Substitutions in an antibody Fv against a DUF4345 domain-containing protein

Arginine is the most distinctive residue at the C-terminus of the target, a DUF4345 domain-containing protein from Actinomycetes. It fills four of the last six positions, following a short hydrophobic stretch and a pair of glycines.

Target sequence: MTSNERALVATLAALGALPVASGLRGIMAGPSAVPGGSTANASVDSEYRFVNTFWLAAGMGLWWSLLAPAERATTTRSVLALAGAGGVPRLLSWRSTGRPHPVFQAATVLELVGMPATLAWHNSVFPVGGRRLRSR

Starting antibody Fv: VH: EVQLVESGGGLVQPGGSLRLSCAASGFTFSVYIMNWVRQAPGKGLEWVGQIESKQYSYTTHYAESVKGRFTISRDDSKNSLYLQMNSLKTEDTAVYYCARLHYYDGSFDYWGQGTTVTVSS VL: DIVMTQTPLSLSVTPGQPASISCKSSQSLVDSDGDNGLNWVLQKPGQSPQRLIYEASNRASGVPDRFSGSGSGTDFTLKISRVEAEDVGVYYCMQDYADPTFGQGTKLEIK

A model of the two together, with the target as the first chain:
Amino acid sequence: MTSNERALVATLAALGALPVASGLRGIMAGPSAVPGGSTANASVDSEYRFVNTFWLAAGMGLWWSLLAPAERATTTRSVLALAGAGGVPRLLSWRSTGRPHPVFQAATVLELVGMPATLAWHNSVFPVGGRRLRSR
Amino acid sequence: EVQLVESGGGLVQPGGSLRLSCAASGFTFSVYIMNWVRQAPGKGLEWVGQIESKQYSYTTHYAESVKGRFTISRDDSKNSLYLQMNSLKTEDTAVYYCARLHYYDGSFDYWGQGTTVTVSS
Amino acid sequence: DIVMTQTPLSLSVTPGQPASISCKSSQSLVDSDGDNGLNWVLQKPGQSPQRLIYEASNRASGVPDRFSGSGSGTDFTLKISRVEAEDVGVYYCMQDYADPTFGQGTKLEIK
Repeated sequence: MTSNERALVATLAALGALPVASGLRGIMAGPSAVPGGSTANASVDSEYRFVNTFWLAAGMGLWWSLLAPAERATTTRSVLALAGAGGVPRLLSWRSTGRPHPVFQAATVLELVGMPATLAWHNSVFPVGGRRLRSR
Repeated sequence: EVQLVESGGGLVQPGGSLRLSCAASGFTFSVYIMNWVRQAPGKGLEWVGQIESKQYSYTTHYAESVKGRFTISRDDSKNSLYLQMNSLKTEDTAVYYCARLHYYDGSFDYWGQGTTVTVSS
Repeated sequence: DIVMTQTPLSLSVTPGQPASISCKSSQSLVDSDGDNGLNWVLQKPGQSPQRLIYEASNRASGVPDRFSGSGSGTDFTLKISRVEAEDVGVYYCMQDYADPTFGQGTKLEIK
């Protein structure tokens, strides 16, 4: 791999640690461990832990994609796109319920700005679906 | 740094066989479509054939002049491209290049140094 | 097979003067995205071929801006605004629309 490829893969591996760690914490400890959070009723607690299963899987899926970064480029981009899209619901929550803890403000910026920037970088290094000849 | 290095060229009699290799390094070989291109002495470039990547099931395509006689294969675990040439003719005398199809734009963005095949009595 | 016809086949140019090479294909090279599957390749004396222009008009990395490609469909042109001694070699057009085919080549020499 080139220097740029190594830097991108290292950055993506580090970014994957966020959903793996926070997903696992959300599963194990529930919503009461959320920064700025408080005890939730049983229904919200149940849903929160369930949803974090998918967040954990996204982080692990990102790491799996990095074992073959060019071959699994579609998986990498899908995870980054979903994470970036998640910033929109964070804005809806901000509008509906007010300013969240600074951690979630930072997450919003990472998702709405950082993920598109990382997708652009990834596209410059590992274009998805290396092209066949145009007639095929 | 992307490198393609051909080997296995030599002198062979008409009707003989020869196997060329291309060793790839500096990129993720398994996702690239790979090509063989040849150049007869004093002549222009002629595409020989191509092998597609794993995501396209390693499908092969050949120029009509070599179809049925040449077989392209690859071993992604060894980062290697191969050209098996059978029933060789004097017209197959050429320098053989391996070339990488660009991941995105369809050009041949990297070429090896070439290996010389001479088919002569 | 798509036939690629280059003109001229040989070109002798005084340093600093422009050069122009034509390539015509036997069928359109435009894909469903509107991009042209036409490339220009240079082979300098004693060297392997190298990419110059892709998709008719885009310069490859490291190619000086005195090289330009134009055209669409079946008619394409490579222009060198000021020929330098390092530009000598054989220029090929190549299509990537279908099974690749090359033009006959244009040998560029310095007068």

All structures and binding effects described here were computed rather than measured. Residues are numbered sequentially along each chain, not by an antibody convention. Each mutant was built on and compared with the template, meaning the best design at that point.

(1) Light-chain Glu55Asp shortened an acidic side chain in CDR-L2. The starting Fv could not be placed reliably on the target, so none of its residues had assignable contacts. The substitution was predicted to make little difference to binding. The mutant's placement was also uncertain, leaving no structural explanation.

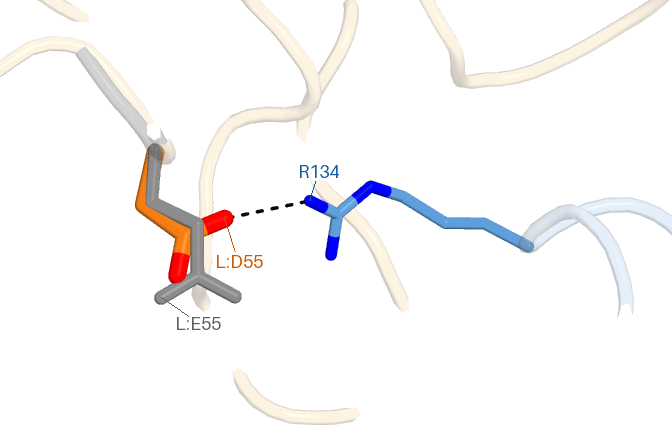
Light-chain Glu55Asp is shown with target Arg134, the old binder overlaid on the new pose, with the old side chain gray, the new one orange and the target blue. Here and below, any dashes link polar atoms that lie close in one sampled model; the text follows the consensus of the predictions, so the two can differ.

(2) Heavy-chain Thr28Asp/Gly106Phe added a charge to CDR-H1 and an aromatic ring to CDR-H3, at positions with no known partners. With the pair introduced, predicted affinity fell. No dependable binding mode emerged, and the loss could not be assigned to either substitution.

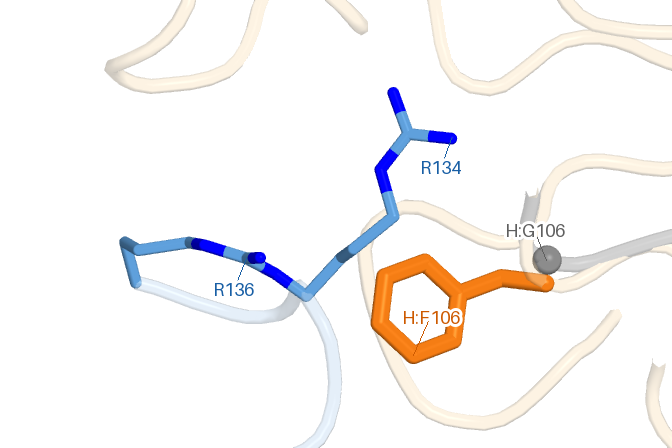
Heavy-chain Gly106Phe is shown with target Arg134 and Arg136, the old binder overlaid on the new pose.

(3) Light-chain Asp99Ser removed a CDR-L3 charge whose contacts were undefined. The mutant was expected to track the template closely and was not retained. Ser99 only grazed target Leu133 and Arg136, probably too lightly to anchor the Fv.

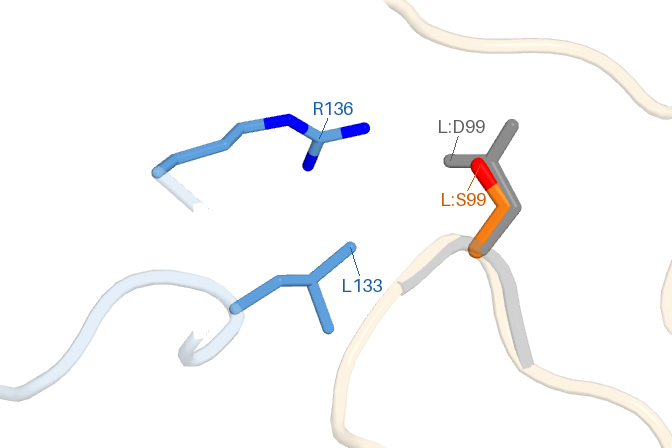
Light-chain Asp99Ser is shown with target Leu133 and Arg136, the old binder overlaid on the new pose.

(4) Heavy-chain Tyr103Ala and light-chain Asp99Met removed a ring from CDR-H3 and a charge from CDR-L3, neither with established partners. Together they weakened predicted binding. The complex remained poorly defined, so contacts could not explain the decline.

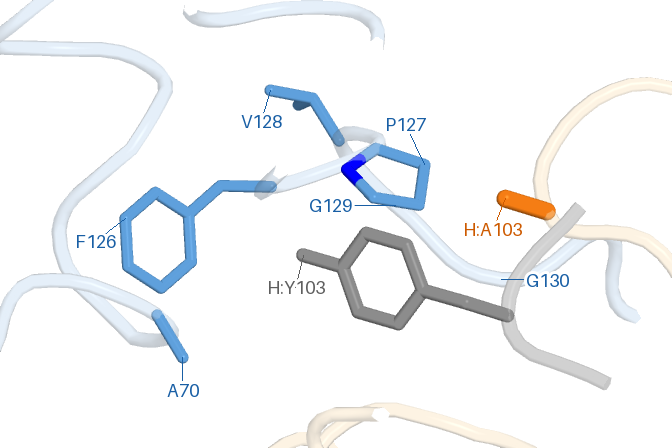
Heavy-chain Tyr103Ala is shown with target Ala70 and Phe126 through Gly130.

(5) Heavy-chain Tyr103Trp/Tyr104Phe exchanged two CDR-H3 tyrosines, their contacts still unknown, for other aromatics. Computed affinity held steady, and the template was unchanged. Trp103 lay against target Pro127, Gly129 and Gly130, hydrogen-bonded to the Pro127 backbone and made a backbone-to-backbone bond with Arg131. Phe104 rested on target Pro127, its backbone bonding to Arg131. These plausible contacts did not translate into an advantage.

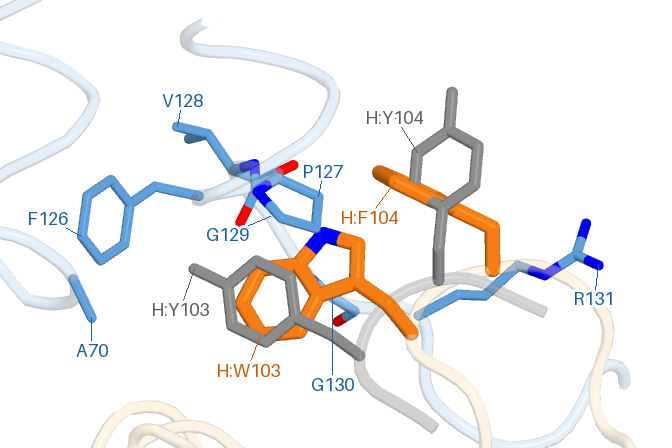
Heavy-chain Tyr103Trp/Tyr104Phe is shown with target Ala70 and Phe126 through Arg131.

(6) Heavy-chain Tyr104Thr replaced the second of those tyrosines with a small, branched, polar residue. The mutant was predicted to outbind the starting Fv by a wide margin and became the template. In a now well-defined complex, Thr104 hydrogen-bonded to target Glu5, packed against Phe126 and bonded through its backbone to Arg131. A compact side chain with a hydroxyl probably fitted between the target's N-terminal helix and its tail better than a ring did.

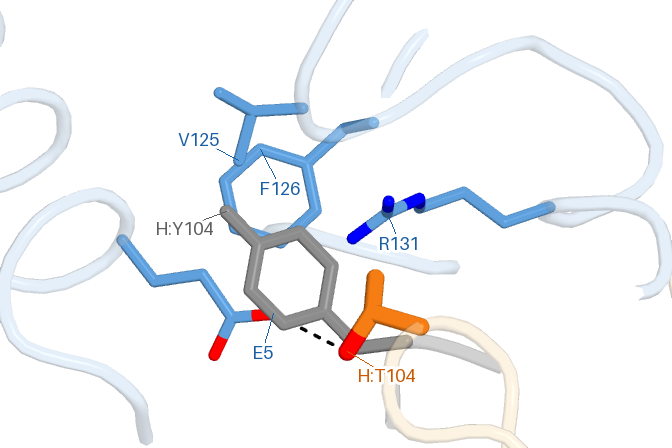
Heavy-chain Tyr104Thr is shown with target Glu5, Val125, Phe126 and Arg131, the old binder overlaid on the new pose.

(7) Heavy-chain Ile33Asn/Tyr56Asn altered CDR-H1 and CDR-H2. Ile33 had packed against target Arg132, while Tyr56 had covered Gly129, Gly130 and Arg132 and bonded to the Gly130 backbone. The pair made the Fv bind worse in the prediction. Asn33 and Asn56 hydrogen-bonded to the target backbone at Arg131 and Gly129, respectively, but heavy-chain Glu52 lost its salt bridge to target Arg136. The new polar bonds may not have repaid the loss of nonpolar packing.

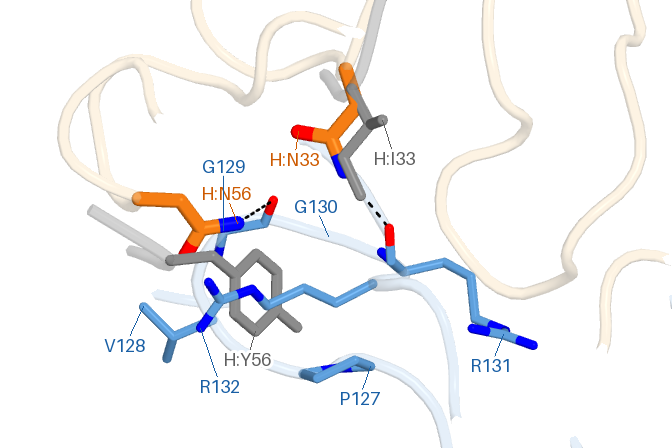
Heavy-chain Ile33Asn/Tyr56Asn is shown with target Pro127 through Arg132.

(8) Heavy-chain Tyr56Asn/His102Ser removed the same ring from the target's glycine pair and shortened a CDR-H3 histidine that had no persistent contact. Predicted affinity rose, and this mutant became the template. Both new residues touched the target only lightly. Elsewhere, heavy-chain Thr28 gained a hydrogen bond to target Glu71, and heavy-chain Gln55 bonded to Thr74 and the Gly129 backbone. The Glu52 bridge to target Arg136 was lost again, so that loss alone was unlikely to explain mutant 7. The comparison suggested a benefit from keeping Ile33, introducing Ser102, or both.

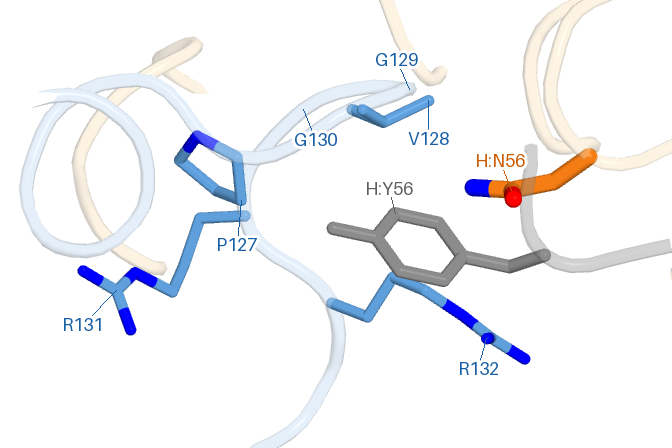
Heavy-chain Tyr56Asn is shown with target Pro127 through Arg132.

(9) Light-chain Asp96Glu lengthened a CDR-L3 residue that had formed a salt bridge with target Arg134. The mutant was expected to perform much like the template and was set aside. Glu96 kept the bridge, suggesting that the flexible arginine accommodated either length of acid.

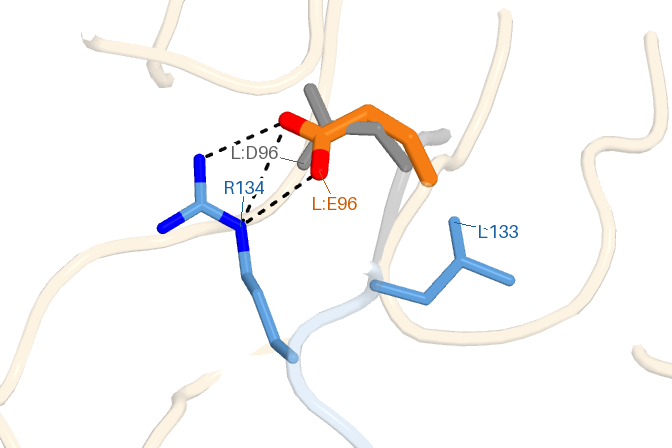
Light-chain Asp96Glu is shown with target Leu133 and Arg134.

(10) Heavy-chain Tyr103Thr replaced a residue that had packed against target Ala70, Phe126, Pro127, Gly129 and Gly130 and hydrogen-bonded to the backbones of Pro127 and Arg131. This single substitution made predicted binding far worse, and the Fv could no longer be positioned reliably. Threonine was probably too short to cover a surface that tyrosine, and in part tryptophan, could span.

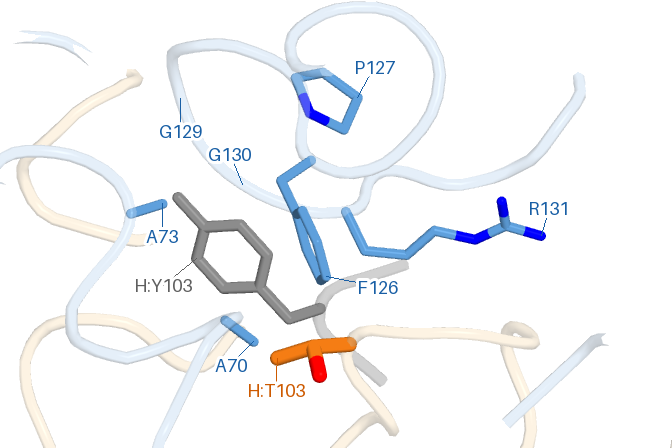
Heavy-chain Tyr103Thr is shown with target residues including Ala70, Phe126, Pro127 and Gly130.

(11) Heavy-chain Ser102His/Thr104Asn restored the histidine and placed an amide at position 104. Ser102 had brushed target Arg131, and Thr104 had packed against Glu5, Val125 and Phe126. With both introduced, modelled affinity fell sharply. His102 found no stable partner, whereas Asn104 hydrogen-bonded to target Arg131 and the Val125 backbone. Neighbouring heavy-chain Tyr103 gained a bond to target Glu5 but lost its Pro127 bond and Gly129 packing, so the pair may have unseated that ring.

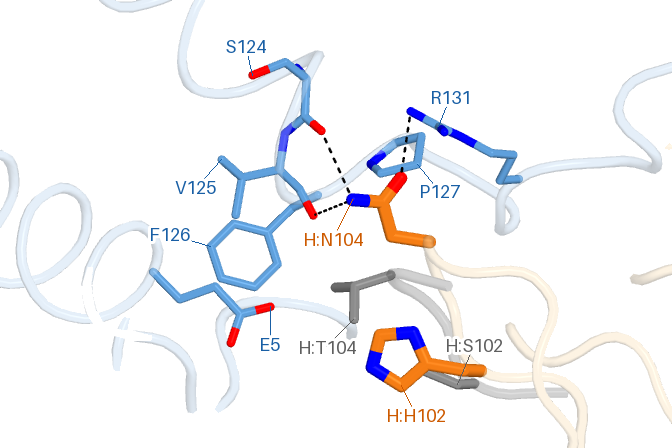
Heavy-chain Ser102His/Thr104Asn is shown with target Glu5, Ser124 through Pro127, and Arg131.

(12) Heavy-chain Ser53Asn/Tyr103Ala changed a CDR-H2 serine in marginal contact with target Gly129 and the tyrosine lying across Ala70 and the start of the tail. The mutant was predicted to fall far short of the template. Asn53 and Asn56 of the heavy chain gained bonds to the target Gly129 backbone, but Ala103 scarcely reached the surface. Given mutant 10, the missing ring was the likelier cause.

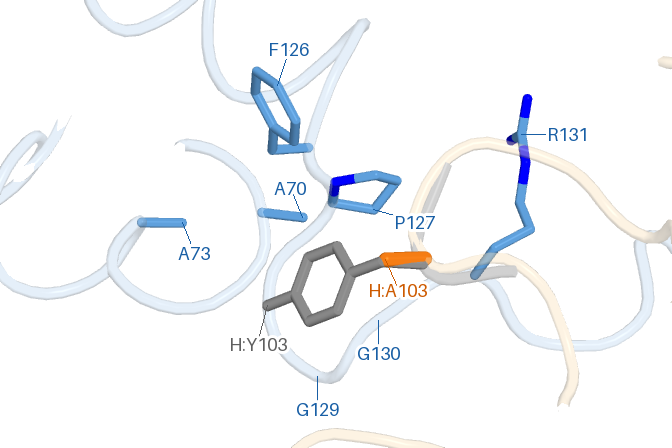
Heavy-chain Tyr103Ala is shown with target residues including Ala70, Phe126, Pro127 and Arg131.

(13) Heavy-chain Glu52Thr/Thr104Gly removed a CDR-H2 acid paired with target Arg132 and the side chain resting on Glu5, Val125 and Phe126. The substitutions greatly weakened computed binding, and no trustworthy arrangement remained. Lost charge pairing, lost packing and a more flexible CDR-H3 could each have contributed.

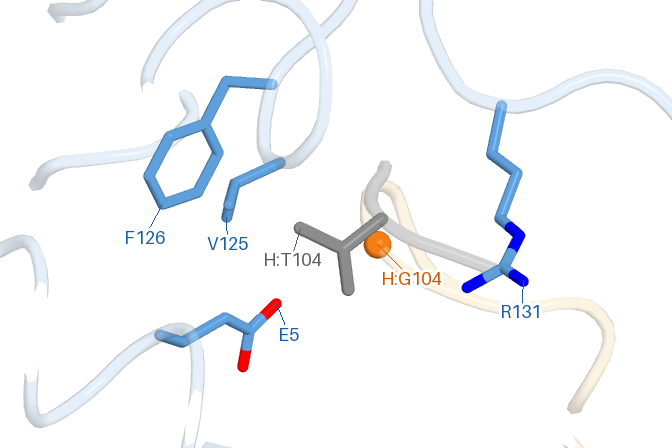
Heavy-chain Thr104Gly is shown with target Glu5, Val125, Phe126 and Arg131.

(14) Heavy-chain Tyr32His/Tyr103Arg replaced a CDR-H1 tyrosine that had packed against and hydrogen-bonded to target Glu71, along with the ring covering Phe126 and Pro127. Predicted affinity dropped steeply, and the new contacts could not be established. Arginine plausibly suited neither the nonpolar patch nor the positive tail beside it, although its effect was not separated from that of His32.

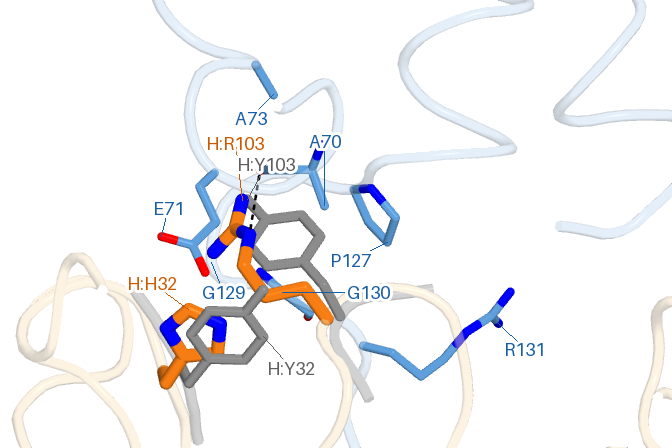
Heavy-chain Tyr32His/Tyr103Arg is shown with target residues including Ala70, Glu71, Pro127 and Arg131.

(15) Heavy-chain Gln55Ala was combined with light-chain Asp96Tyr. Gln55 had packed against target Val128 and Gly129 and bonded to Thr74 and the Gly129 backbone, while Asp96 had paired with Arg134. The mutant was expected to outbind the template and replaced it. Ala55 made only glancing contact, but Tyr96 lay along target Arg131, Arg132 and Leu133 and hydrogen-bonded to the Arg131 backbone. Heavy-chain Ile33, Gln50 and Asn56 also gained packing. This broader fit apparently outweighed the polar losses, which included the bridge from light-chain Glu55 to target Arg134, though neither substitution was tested alone.

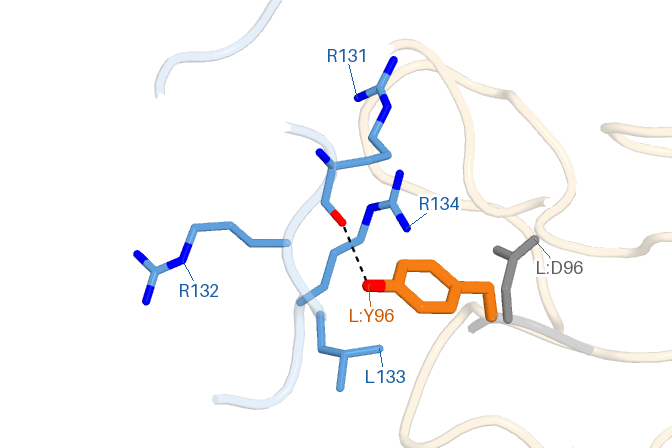
Light-chain Asp96Tyr is shown with target Arg131 through Arg134.

(16) Heavy-chain Ile33Gly/Asn56Tyr removed a side chain lying against target Gly130 and Arg132 and restored tyrosine where asparagine had touched Arg132. The pair made modelled binding much worse. Tyr56 bonded to the target backbone at Val128 and Gly130, but Gly33 had no lasting contact, and heavy-chain Glu52, His61 and Leu101 lost packing along the tail. As in mutant 7, removal of Ile33 was a plausible but unisolated cause.

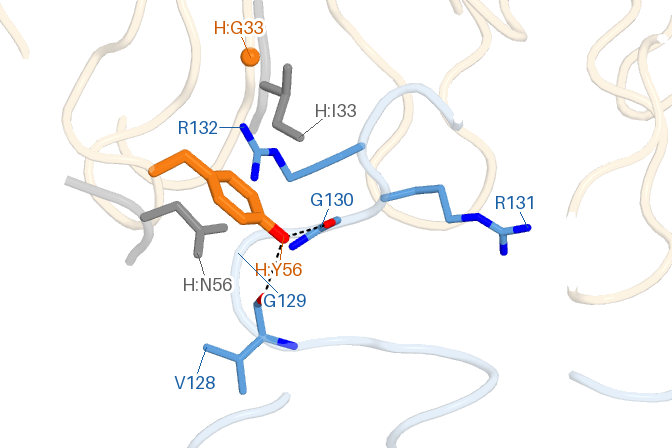
Heavy-chain Ile33Gly/Asn56Tyr is shown with target Val128 through Arg132.

(17) Heavy-chain Thr104Gln and light-chain Asp99Tyr enlarged the residue contacting target Glu5, Val125 and Phe126 and replaced an acid paired with Arg136. With both introduced, predicted affinity fell markedly, and the binding mode became uncertain. Glutamine may have fitted poorly where threonine had sat, and the lost salt bridge may have added to the cost, although removing that acid from the starting Fv had changed little.

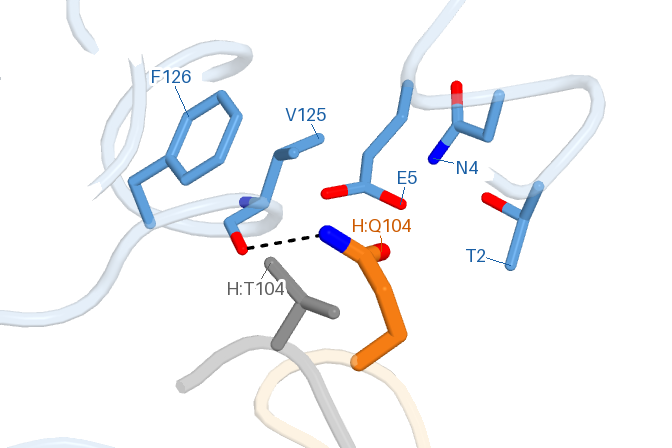
Heavy-chain Thr104Gln is shown with target Thr2, Asn4, Glu5, Val125 and Phe126.

The best design overall was mutant 15, carrying heavy-chain Gln55Ala/Tyr56Asn/His102Ser/Tyr104Thr and light-chain Asp96Tyr. It was predicted to bind far better than the starting Fv, through a confidently modelled interface.

Final Fv: VH: EVQLVESGGGLVQPGGSLRLSCAASGFTFSVYIMNWVRQAPGKGLEWVGQIESKANSYTTHYAESVKGRFTISRDDSKNSLYLQMNSLKTEDTAVYYCARLSYTDGSFDYWGQGTTVTVSS VL: DIVMTQTPLSLSVTPGQPASISCKSSQSLVDSDGDNGLNWVLQKPGQSPQRLIYEASNRASGVPDRFSGSGSGTDFTLKISRVEAEDVGVYYCMQYYADPTFGQGTKLEIK

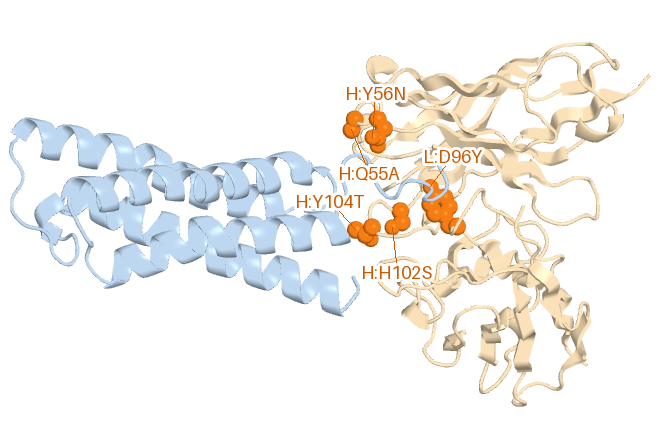
The whole final complex is shown with the target pale blue, the binder pale orange and the side chains that differ from the start as orange spheres.

Against this target, the predictions favored a large ring beside a compact residue in CDR-H3. Heavy-chain Tyr103 covered target Ala70 and the proline and glycines of the tail, while Thr104 fitted against Glu5, Val125 and Phe126. Single substitutions supported both choices. Paired substitutions gave less direct support for nonpolar Ile33 in the heavy chain, for small residues at heavy-chain positions 55, 56 and 102, and for light-chain Tyr96 along the tail.

Around this core, the favored model met each tail arginine with an acid: light-chain Asp33, Asp31 and Asp99 paired with target Arg131, Arg134 and Arg136, respectively, and heavy-chain Glu52 with Arg132. Heavy-chain Thr28 and Tyr32 hydrogen-bonded to target Glu71. The separate value of these contacts was not established. The predictions disfavored designs with a nonaromatic residue at heavy-chain position 103 or a replacement for heavy-chain Thr104 or Ile33, even when new hydrogen bonds formed in exchange.